# Mutating a minibinder against CheW

The target is chemotaxis protein CheW from a Bdellovibrionales bacterium.

Target sequence: MGNKEKYICFKLGDELFASPLSKVVEIYQLQDLEPIKKGVSIFLGNFNAGALEIPLLDLAKIVGRKNKTTQHEESCIVIFDLSDGPWGALVENLEGIITFDSSDIQGYSEPDSPIYGKAMGVKNTYKLINPEKMVNKIDRLRWSSNKYQTAS

Starting binder: SEEFRKLYKELGEAFRKVLEKIAEKNNGKIIKEDYKIPTSGVLKELFEGNYELVKKKLEGLKILASQ

Structure prediction before any mutation:
Amino acid sequence: MGNKEKYICFKLGDELFASPLSKVVEIYQLQDLEPIKKGVSIFLGNFNAGALEIPLLDLAKIVGRKNKTTQHEESCIVIFDLSDGPWGALVENLEGIITFDSSDIQGYSEPDSPIYGKAMGVKNTYKLINPEKMVNKIDRLRWSSNKYQTAS
Amino acid sequence: SEEFRKLYKELGEAFRKVLEKIAEKNNGKIIKEDYKIPTSGVLKELFEGNYELVKKKLEGLKILASQ
Repeated sequence: MGNKEKYICFKLGDELFASPLSKVVEIYQLQDLEPIKKGVSIFLGNFNAGALEIPLLDLAKIVGRKNKTTQHEESCIVIFDLSDGPWGALVENLEGIITFDSSDIQGYSEPDSPIYGKAMGVKNTYKLINPEKMVNKIDRLRWSSNKYQTAS
Repeated sequence: SEEFRKLYKELGEAFRKVLEKIAEKNNGKIIKEDYKIPTSGVLKELFEGNYELVKKKLEGLKILASQ
């Protein structure tokens, strides 16, 4: 028997995803931010948290949907607490919070993907994303070498 | 710094509790109207070093999480 854990659930396109709630720091409404500078590859760009630029990831592209994450009024930026600092991911809709037991989870992995399994809810199945794996180590180092100096 | 890390941890904890409270009231769902109430931008103030404003905003989040 495993642990019960809360997950934040969201959509990318027509698919449902979930990540451990314990990794969430804050969520921003897209319209509450200054215009986002366009990025390349897996980066939609970045946005300012004061003097710090936080990277904004194109999560739909990262999970292999090929289309960029759709930006619309319901879109949100989830700030995840990663080992090297806060990172933002654009999601198309927040759906809710669901508790999954380990018995609800079927583990699997996809190559070069943050997906590590799926969780069966009452009405829906959710692909599980490990936020720490959204960005590979090389891209993390490139980003962190340009960040503000760490105070903590 | 110790103060930065403490406030950063408190932000995450308070914000997650607000989300949990919202979901409790809505059968696990997070509805846009309910979600817009939690203050955005606390992380911004933290990285600017505006610790007194961060503490004030965190107190607000903790009150929301207790309702």

All structures and binding effects described here are computed, and none has been checked by experiment.

Step 1. K36P and T39D are made in the starting binder, our first parent. Lys36, in the binder's second helix, rests against the target's Gln29, while Thr39, in the following loop, has no steady contact. The pair is predicted to boost binding. Neither Pro36 nor Asp39 touches the target consistently, so the contacts do not explain the gain. Proline restricts the backbone and may help shape this stretch, but that is only an inference. Both mutations are carried forward in the new parent.

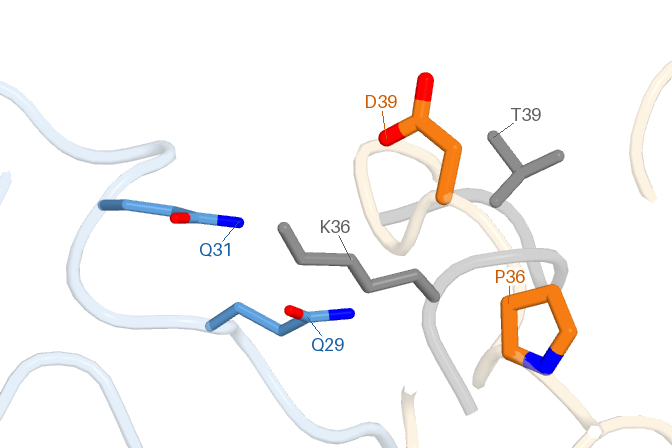
K36P and T39D near the target's Gln29 and Gln31, with old side chains in gray, new ones in orange and target residues in blue. Here and below, any dashes link polar atoms that lie close in one sampled model; only those that persist from model to model count as bonds in the text.

Step 2. Y8E and F15M both alter the first helix. Tyr8 lies against the target's Val25 and Asp81 and hydrogen-bonds to the latter, while Phe15 covers Val25, Glu26 and Ile27. The calculation strongly disfavors this variant. Glu8 loses the tyrosine's contacts and puts a negative charge beside Asp81, and Met15 no longer reaches Ile27. Charge repulsion and the loss of broad aromatic surfaces probably outweigh the new contacts that the second helix makes with the target's Gln29. The parent stays.

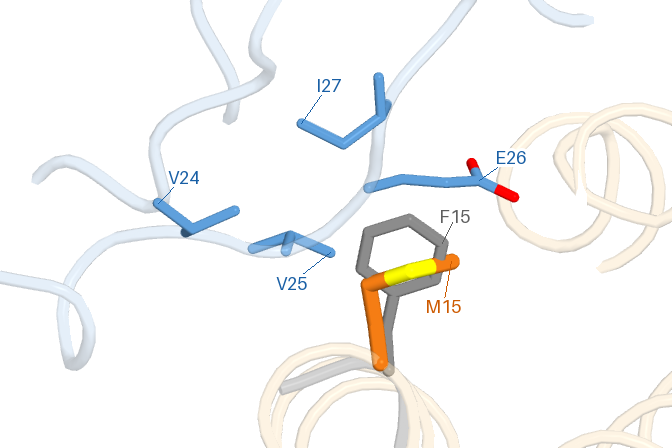
F15M beside the target's Val24, Val25, Glu26 and Ile27.

Step 3. L19D and F47L involve two separate patches. Leu19, in the first helix, touches the target's Ile27, and Phe47, in the third, sits against its Leu52 and Pro86. The predicted effect is strongly negative, and the model finds no reliable placement for the binder. That leaves no new contacts to read. Aspartate would be costly to bury against isoleucine, and leucine offers less surface than a ring, so either mutation could be responsible. Both are dropped.

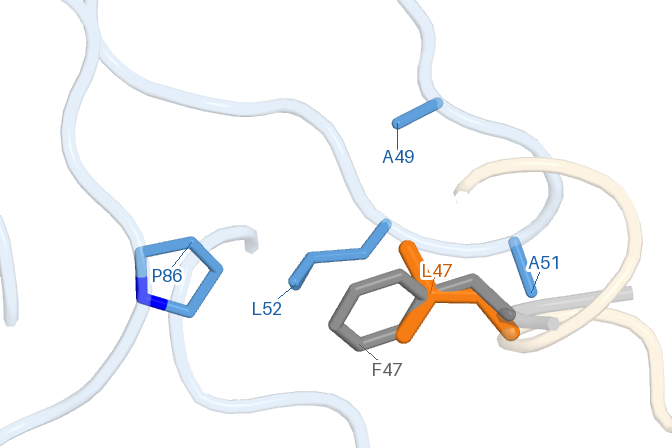
F47L superimposed on the parent's pose, with the target's Ala49, Ala51, Leu52 and Pro86.

Step 4. V42Y and L43K sit at the start of the third helix, where the backbones of Val42 and Leu43 hydrogen-bond to the target's Glu26. Together they are predicted to destabilize the complex greatly, and are not kept. The binder shifts, and neither new residue holds a steady contact. Tyr8 and Tyr35 find some new packing, but Tyr8 loses its bond to the target's Asp81. A backbone bond depends on precise positioning, which a bulky ring or a new charge here may upset.

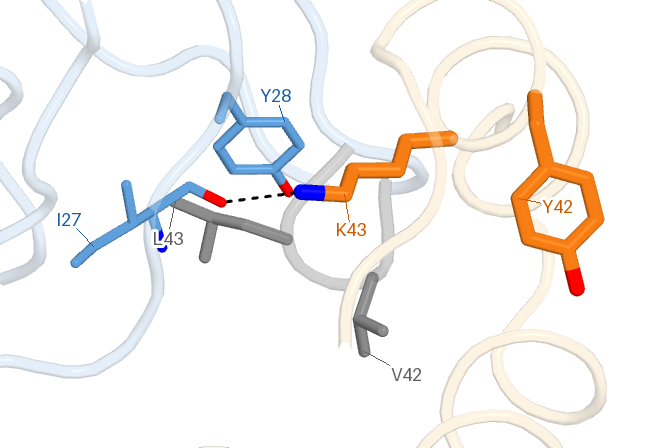
V42Y and L43K near the target's Ile27 and Tyr28, with the parent superimposed on the variant's pose.

Step 5. K32V accompanies L43I. Lys32, in the second helix, only grazes the target's Gln29 and its loop around Glu74, while Leu43 makes its backbone bond to Glu26. Predicted binding is essentially unchanged, so the parent stays. Ile43 keeps the bond and packs against the target's Glu26, Tyr28 and Pro86. Val32 meets Gln29, and the binder's Glu33 comes close to the like-charged Glu73. Small gains and losses may cancel, but isoleucine appears acceptable at position 43.

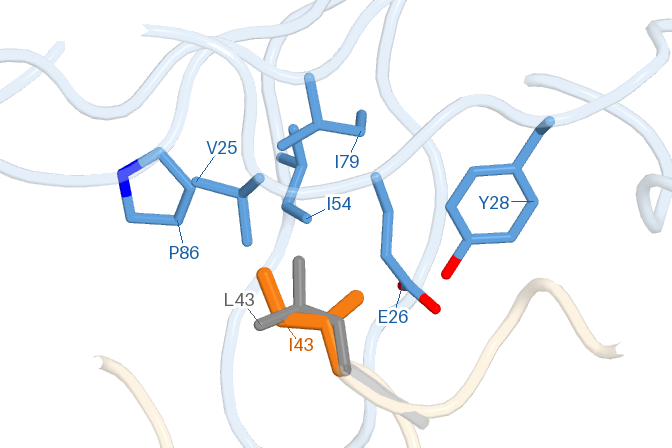
L43I among the target's Val25, Glu26, Tyr28, Ile54, Ile79 and Pro86.

Step 6. Y8L is paired with G28A. Tyr8 contacts the target's Val25 and Asp81, and Gly28, in the loop after the first helix, forms a backbone-to-backbone hydrogen bond with its Ile97. This variant is predicted to bind far worse, with no dependable pose, and is discarded. Leucine cannot supply the tyrosine's hydroxyl. Glycine can adopt backbone angles that strain alanine, so the loop may suffer as well. The two effects cannot be separated here.

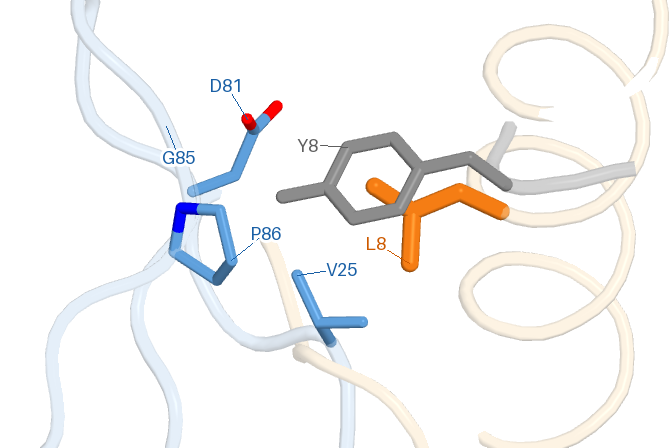
Y8L superimposed on the parent's pose, with the target's Val25, Asp81, Gly85 and Pro86.

Step 7. Y8P and L19P replace the first-helix residues that meet the target at Val25 and Asp81, and at Ile27, respectively. They are predicted to diminish binding sharply, and again no convincing pose emerges. Proline lacks the amide hydrogen that a helix needs for its internal bonds. These mutations therefore probably distort the helix as well as removing useful side chains. Neither is retained.

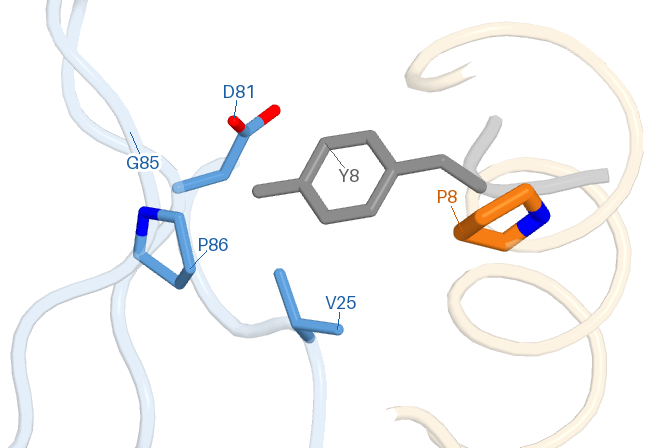
Y8P with the target's Val25, Asp81, Gly85 and Pro86.

Step 8. L43V and F47W lie one turn apart in the third helix. Leu43 bonds through its backbone to the target's Glu26, and Phe47 rests on its Leu52 and Pro86. The predicted effect is negative, and the parent stands. Val43 nevertheless keeps the bond, Trp47 keeps both partners, and Val42 and Val43 add packing against Glu26. The contacts offer no clear explanation, although valine's shorter side chain might fit less well beside the larger ring.

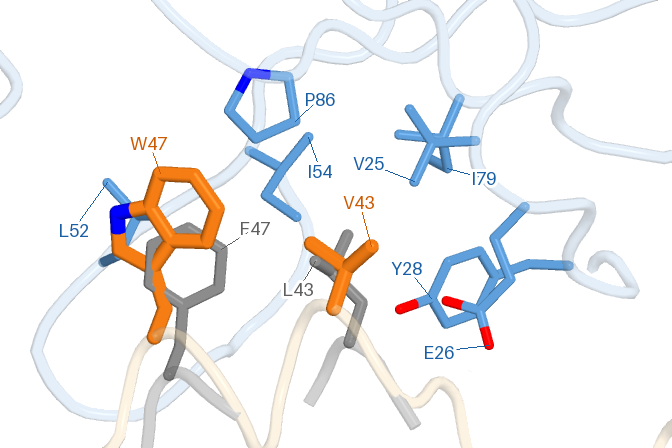
L43V and F47W with the target's Val25, Glu26, Tyr28, Leu52, Ile54, Ile79 and Pro86.

Step 9. L43I and F47R revisit the same residues: Leu43, bonded to the target's Glu26, and Phe47, against its Leu52 and Pro86. The variant is strongly disfavored by the calculation and is set aside. Ile43 retains the bond and packs against Val25, Glu26 and Ile79. Arg47 still reaches Leu52 and Pro86, but the binder's Leu11 loses touch with Val25 and Glu26. Since Ile43 appears tolerated in step 5, suspicion falls on arginine, whose charge is poorly suited to a nonpolar patch.

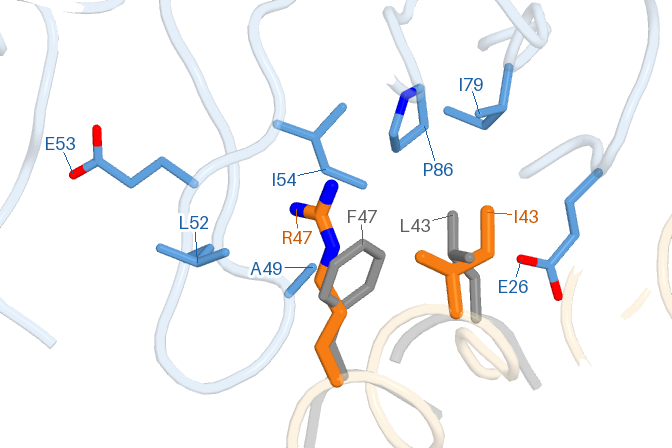
L43I and F47R with the target's Glu26, Ala49, Leu52, Glu53, Ile54, Ile79 and Pro86.

Step 10. R16V comes with V42I. Arg16, in the first helix, lies against the target's Leu21 and Ser22 and hydrogen-bonds to the backbone of Ser22 and Val24. Val42 makes its backbone bond to Glu26. The calculation has no real preference, and the parent is retained. Val16 keeps only the Leu21 contact, while Ile42 preserves the bond. Unless Ile42 hides a loss, the arginine's bonds seem to add little, perhaps because water can satisfy the same groups.

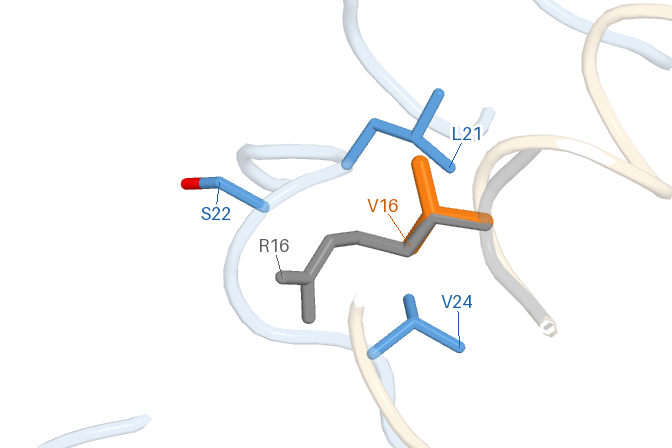
R16V beside the target's Leu21, Ser22 and Val24.

Step 11. L19V and F47R replace the leucine touching the target's Ile27 and the ring touching its Leu52 and Pro86. The complex is predicted to be much less stable, so both are dropped. Val19 meets Ile97 instead of Ile27, Arg47 holds only Leu52, and the binder's Glu48 leaves the target's Gly50. This echoes the suspected mismatch of arginine in step 9, though shortening residue 19 may also contribute.

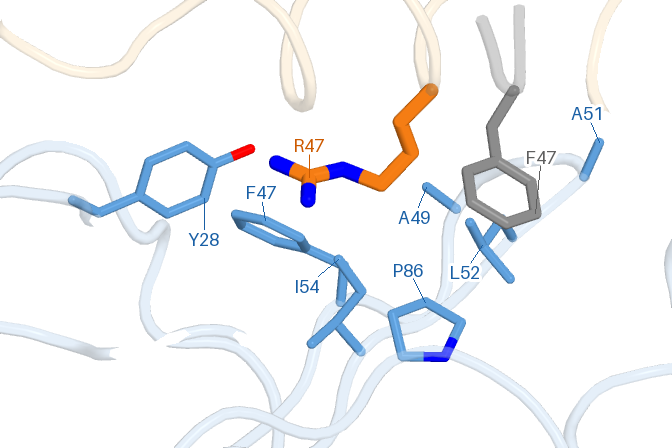
The binder's F47R with the target's Tyr28, Phe47, Ala49, Ala51, Leu52, Ile54 and Pro86.

Step 12. I37V is combined with V42Q. Ile37, in the second helix, brushes the target's Ile27, Gln29 and Leu94, and Val42 bonds through its backbone to Glu26. The pair is predicted to diminish binding greatly and is not kept. Gln42 preserves the bond, while Val37 only skims Gln29. Farther away, the binder's Leu11 loses Val25 and Glu26, and Arg16 loses its bond to Ser22. The original side chains may support the binder's own packing and so position the first helix.

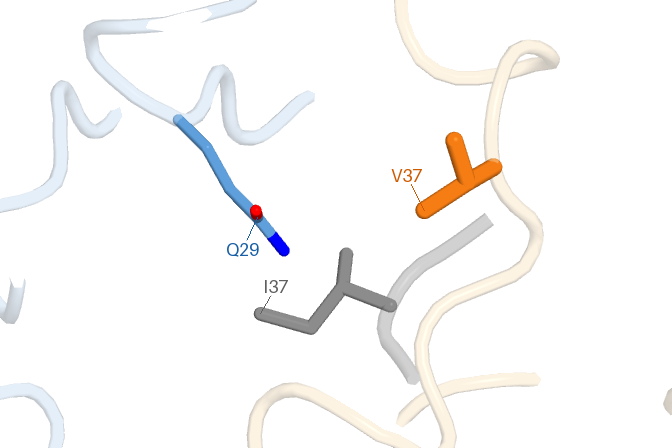
I37V near the target's Gln29, with the parent superimposed on the variant's pose.

Step 13. P38I and F47Y come next. Pro38, at the end of the second helix, has no steady target contact, while Phe47 lies on the target's Leu52 and Pro86. This variant is predicted to bind better. Ile38 now packs against Ile27, and Tyr47 adds Ala49 to the ring's existing partners. The binder's Tyr35 also gains contact with Gln29 and a hydrogen bond to the backbone of Glu74, against which Lys32 now packs. Fuller coverage of nonpolar surface is a plausible reason, though neither mutation can be credited alone. Both enter the new parent.

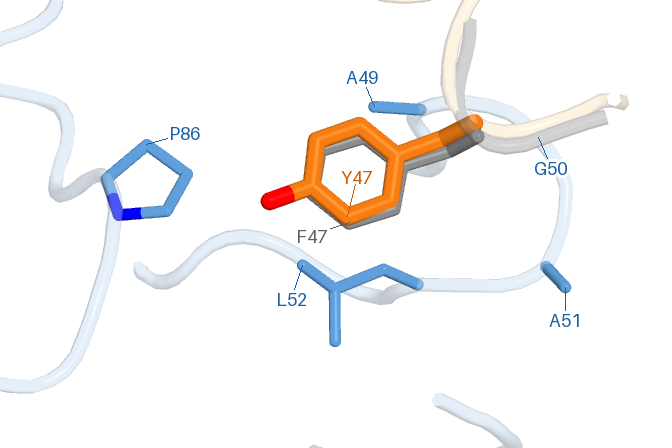
F47Y with the target's Ala49, Gly50, Ala51, Leu52 and Pro86.

Step 14. V42A is paired with I63E. Val42 makes its backbone bond to the target's Glu26, and Ile63, in the fourth helix, has no steady target contact. The calculation disfavors the pair, leaving the parent in place. Ala42 keeps the bond and Glu63 stays clear of the target. However, the binder's Gly41 loses its own bond to Glu26, and Leu11 loses Val25 and Glu26. Either mutation might loosen the binder's internal packing and affect the interface indirectly.

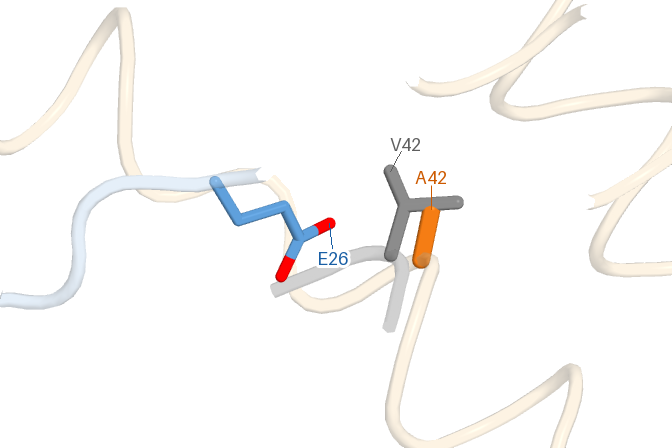
V42A beside the target's Glu26.

Step 15. F15L is tried with I37E. Phe15 spans the target's Val24 through Ile27, while Ile37 has no steady contact in this parent. The mutations are predicted to destabilize the complex and are discarded. Leu15 misses Ile27, as Met15 does in step 2, and Glu37 finds no partner. The binder's Lys44 also loses its backbone bond to Tyr28, and Tyr47 leaves Ala49. The ring's reach may matter at position 15, but the new charge at 37 could share the blame.

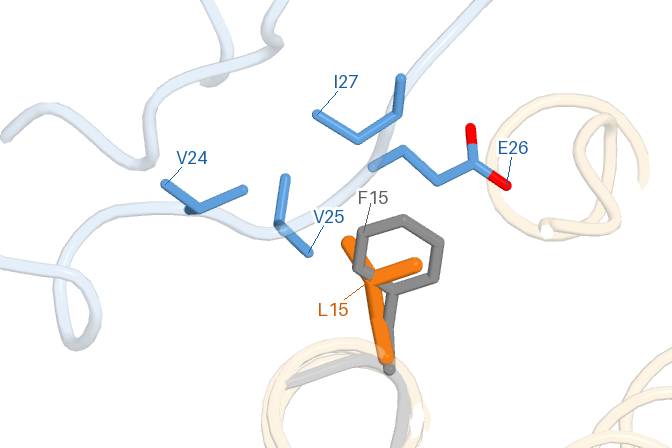
F15L beside the target's Val24, Val25, Glu26 and Ile27.

Step 16. K29R accompanies Y47W. Lys29, in the loop after the first helix, lightly touches the target's Glu95 and Gly96, while Tyr47 covers its Ala49, Leu52 and Pro86. The predicted effect is neutral, so the parent stays. Arg29 remains peripheral. Trp47 keeps Leu52 and Pro86 but loses Ala49, while the binder's Leu43 gains Leu52 and Glu48 bonds to the backbone of Ala51. Tryptophan seems acceptable here, suggesting that the loss in step 8 involves Val43 or that particular combination.

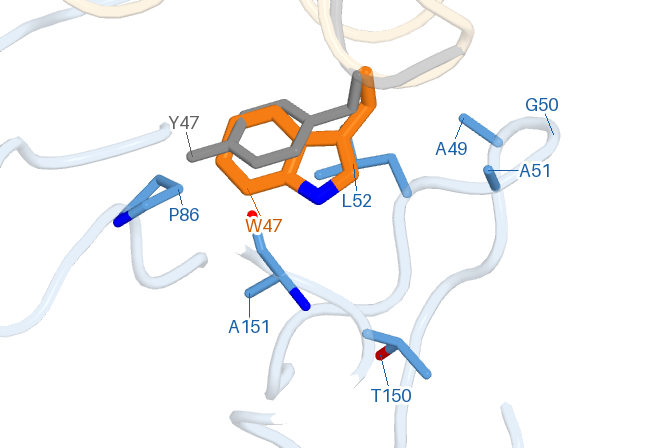
Y47W with the target's Ala49, Gly50, Ala51, Leu52, Pro86, Thr150 and Ala151.

The best design overall comes from step 13 and carries K36P, P38I, T39D and F47Y. It is predicted to bind better than the starting binder, with a confidently modeled interface.

Final binder: SEEFRKLYKELGEAFRKVLEKIAEKNNGKIIKEDYPIIDSGVLKELYEGNYELVKKKLEGLKILASQ

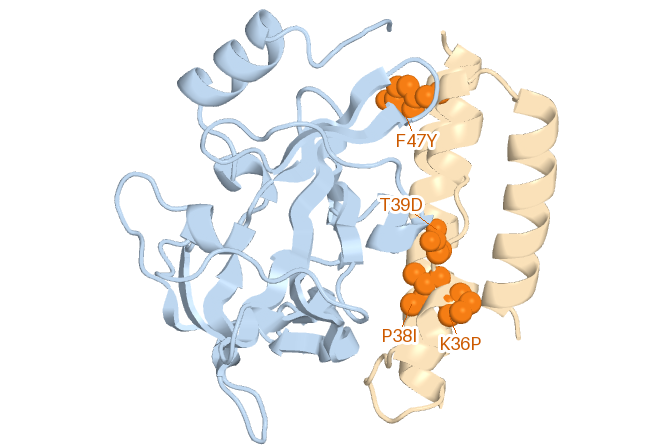
The final complex, with the target in pale blue, the binder in pale orange and the side chains that differ from the start as orange spheres.

The predictions favor a binder that covers the target's strand from Val25 to Gln29. On the first helix, they favor Tyr8 for its packing and hydrogen bond to the target's Asp81, Phe15 for its reach to Ile27, and nonpolar Leu11 and Leu19 alongside. Ile38 adds cover over Ile27, while Tyr35 and Asp39 contact Gln29 in the final model. Binder position 47 does best with an aromatic ring against the target's Leu52 and Pro86.

Backbone hydrogen bonds complete the modeled interface. Binder residues 41 to 43 hold the target's Glu26, Lys44 holds Tyr28, and Gly28 and Ile30 pair with Ile97 and Glu95. The calculation prefers valine or isoleucine at 42 and leucine or isoleucine at 43, and it appears permissive at 16, 29 and 32.

Because every mutation is tried in a pair, individual assignments remain inferences. With that caution, the predictions argue against a negative charge facing the target's Asp81, charged side chains at binder positions 19, 43 or 47, and proline within the first helix. They also favor leaving Gly28 and Ile37 as they are.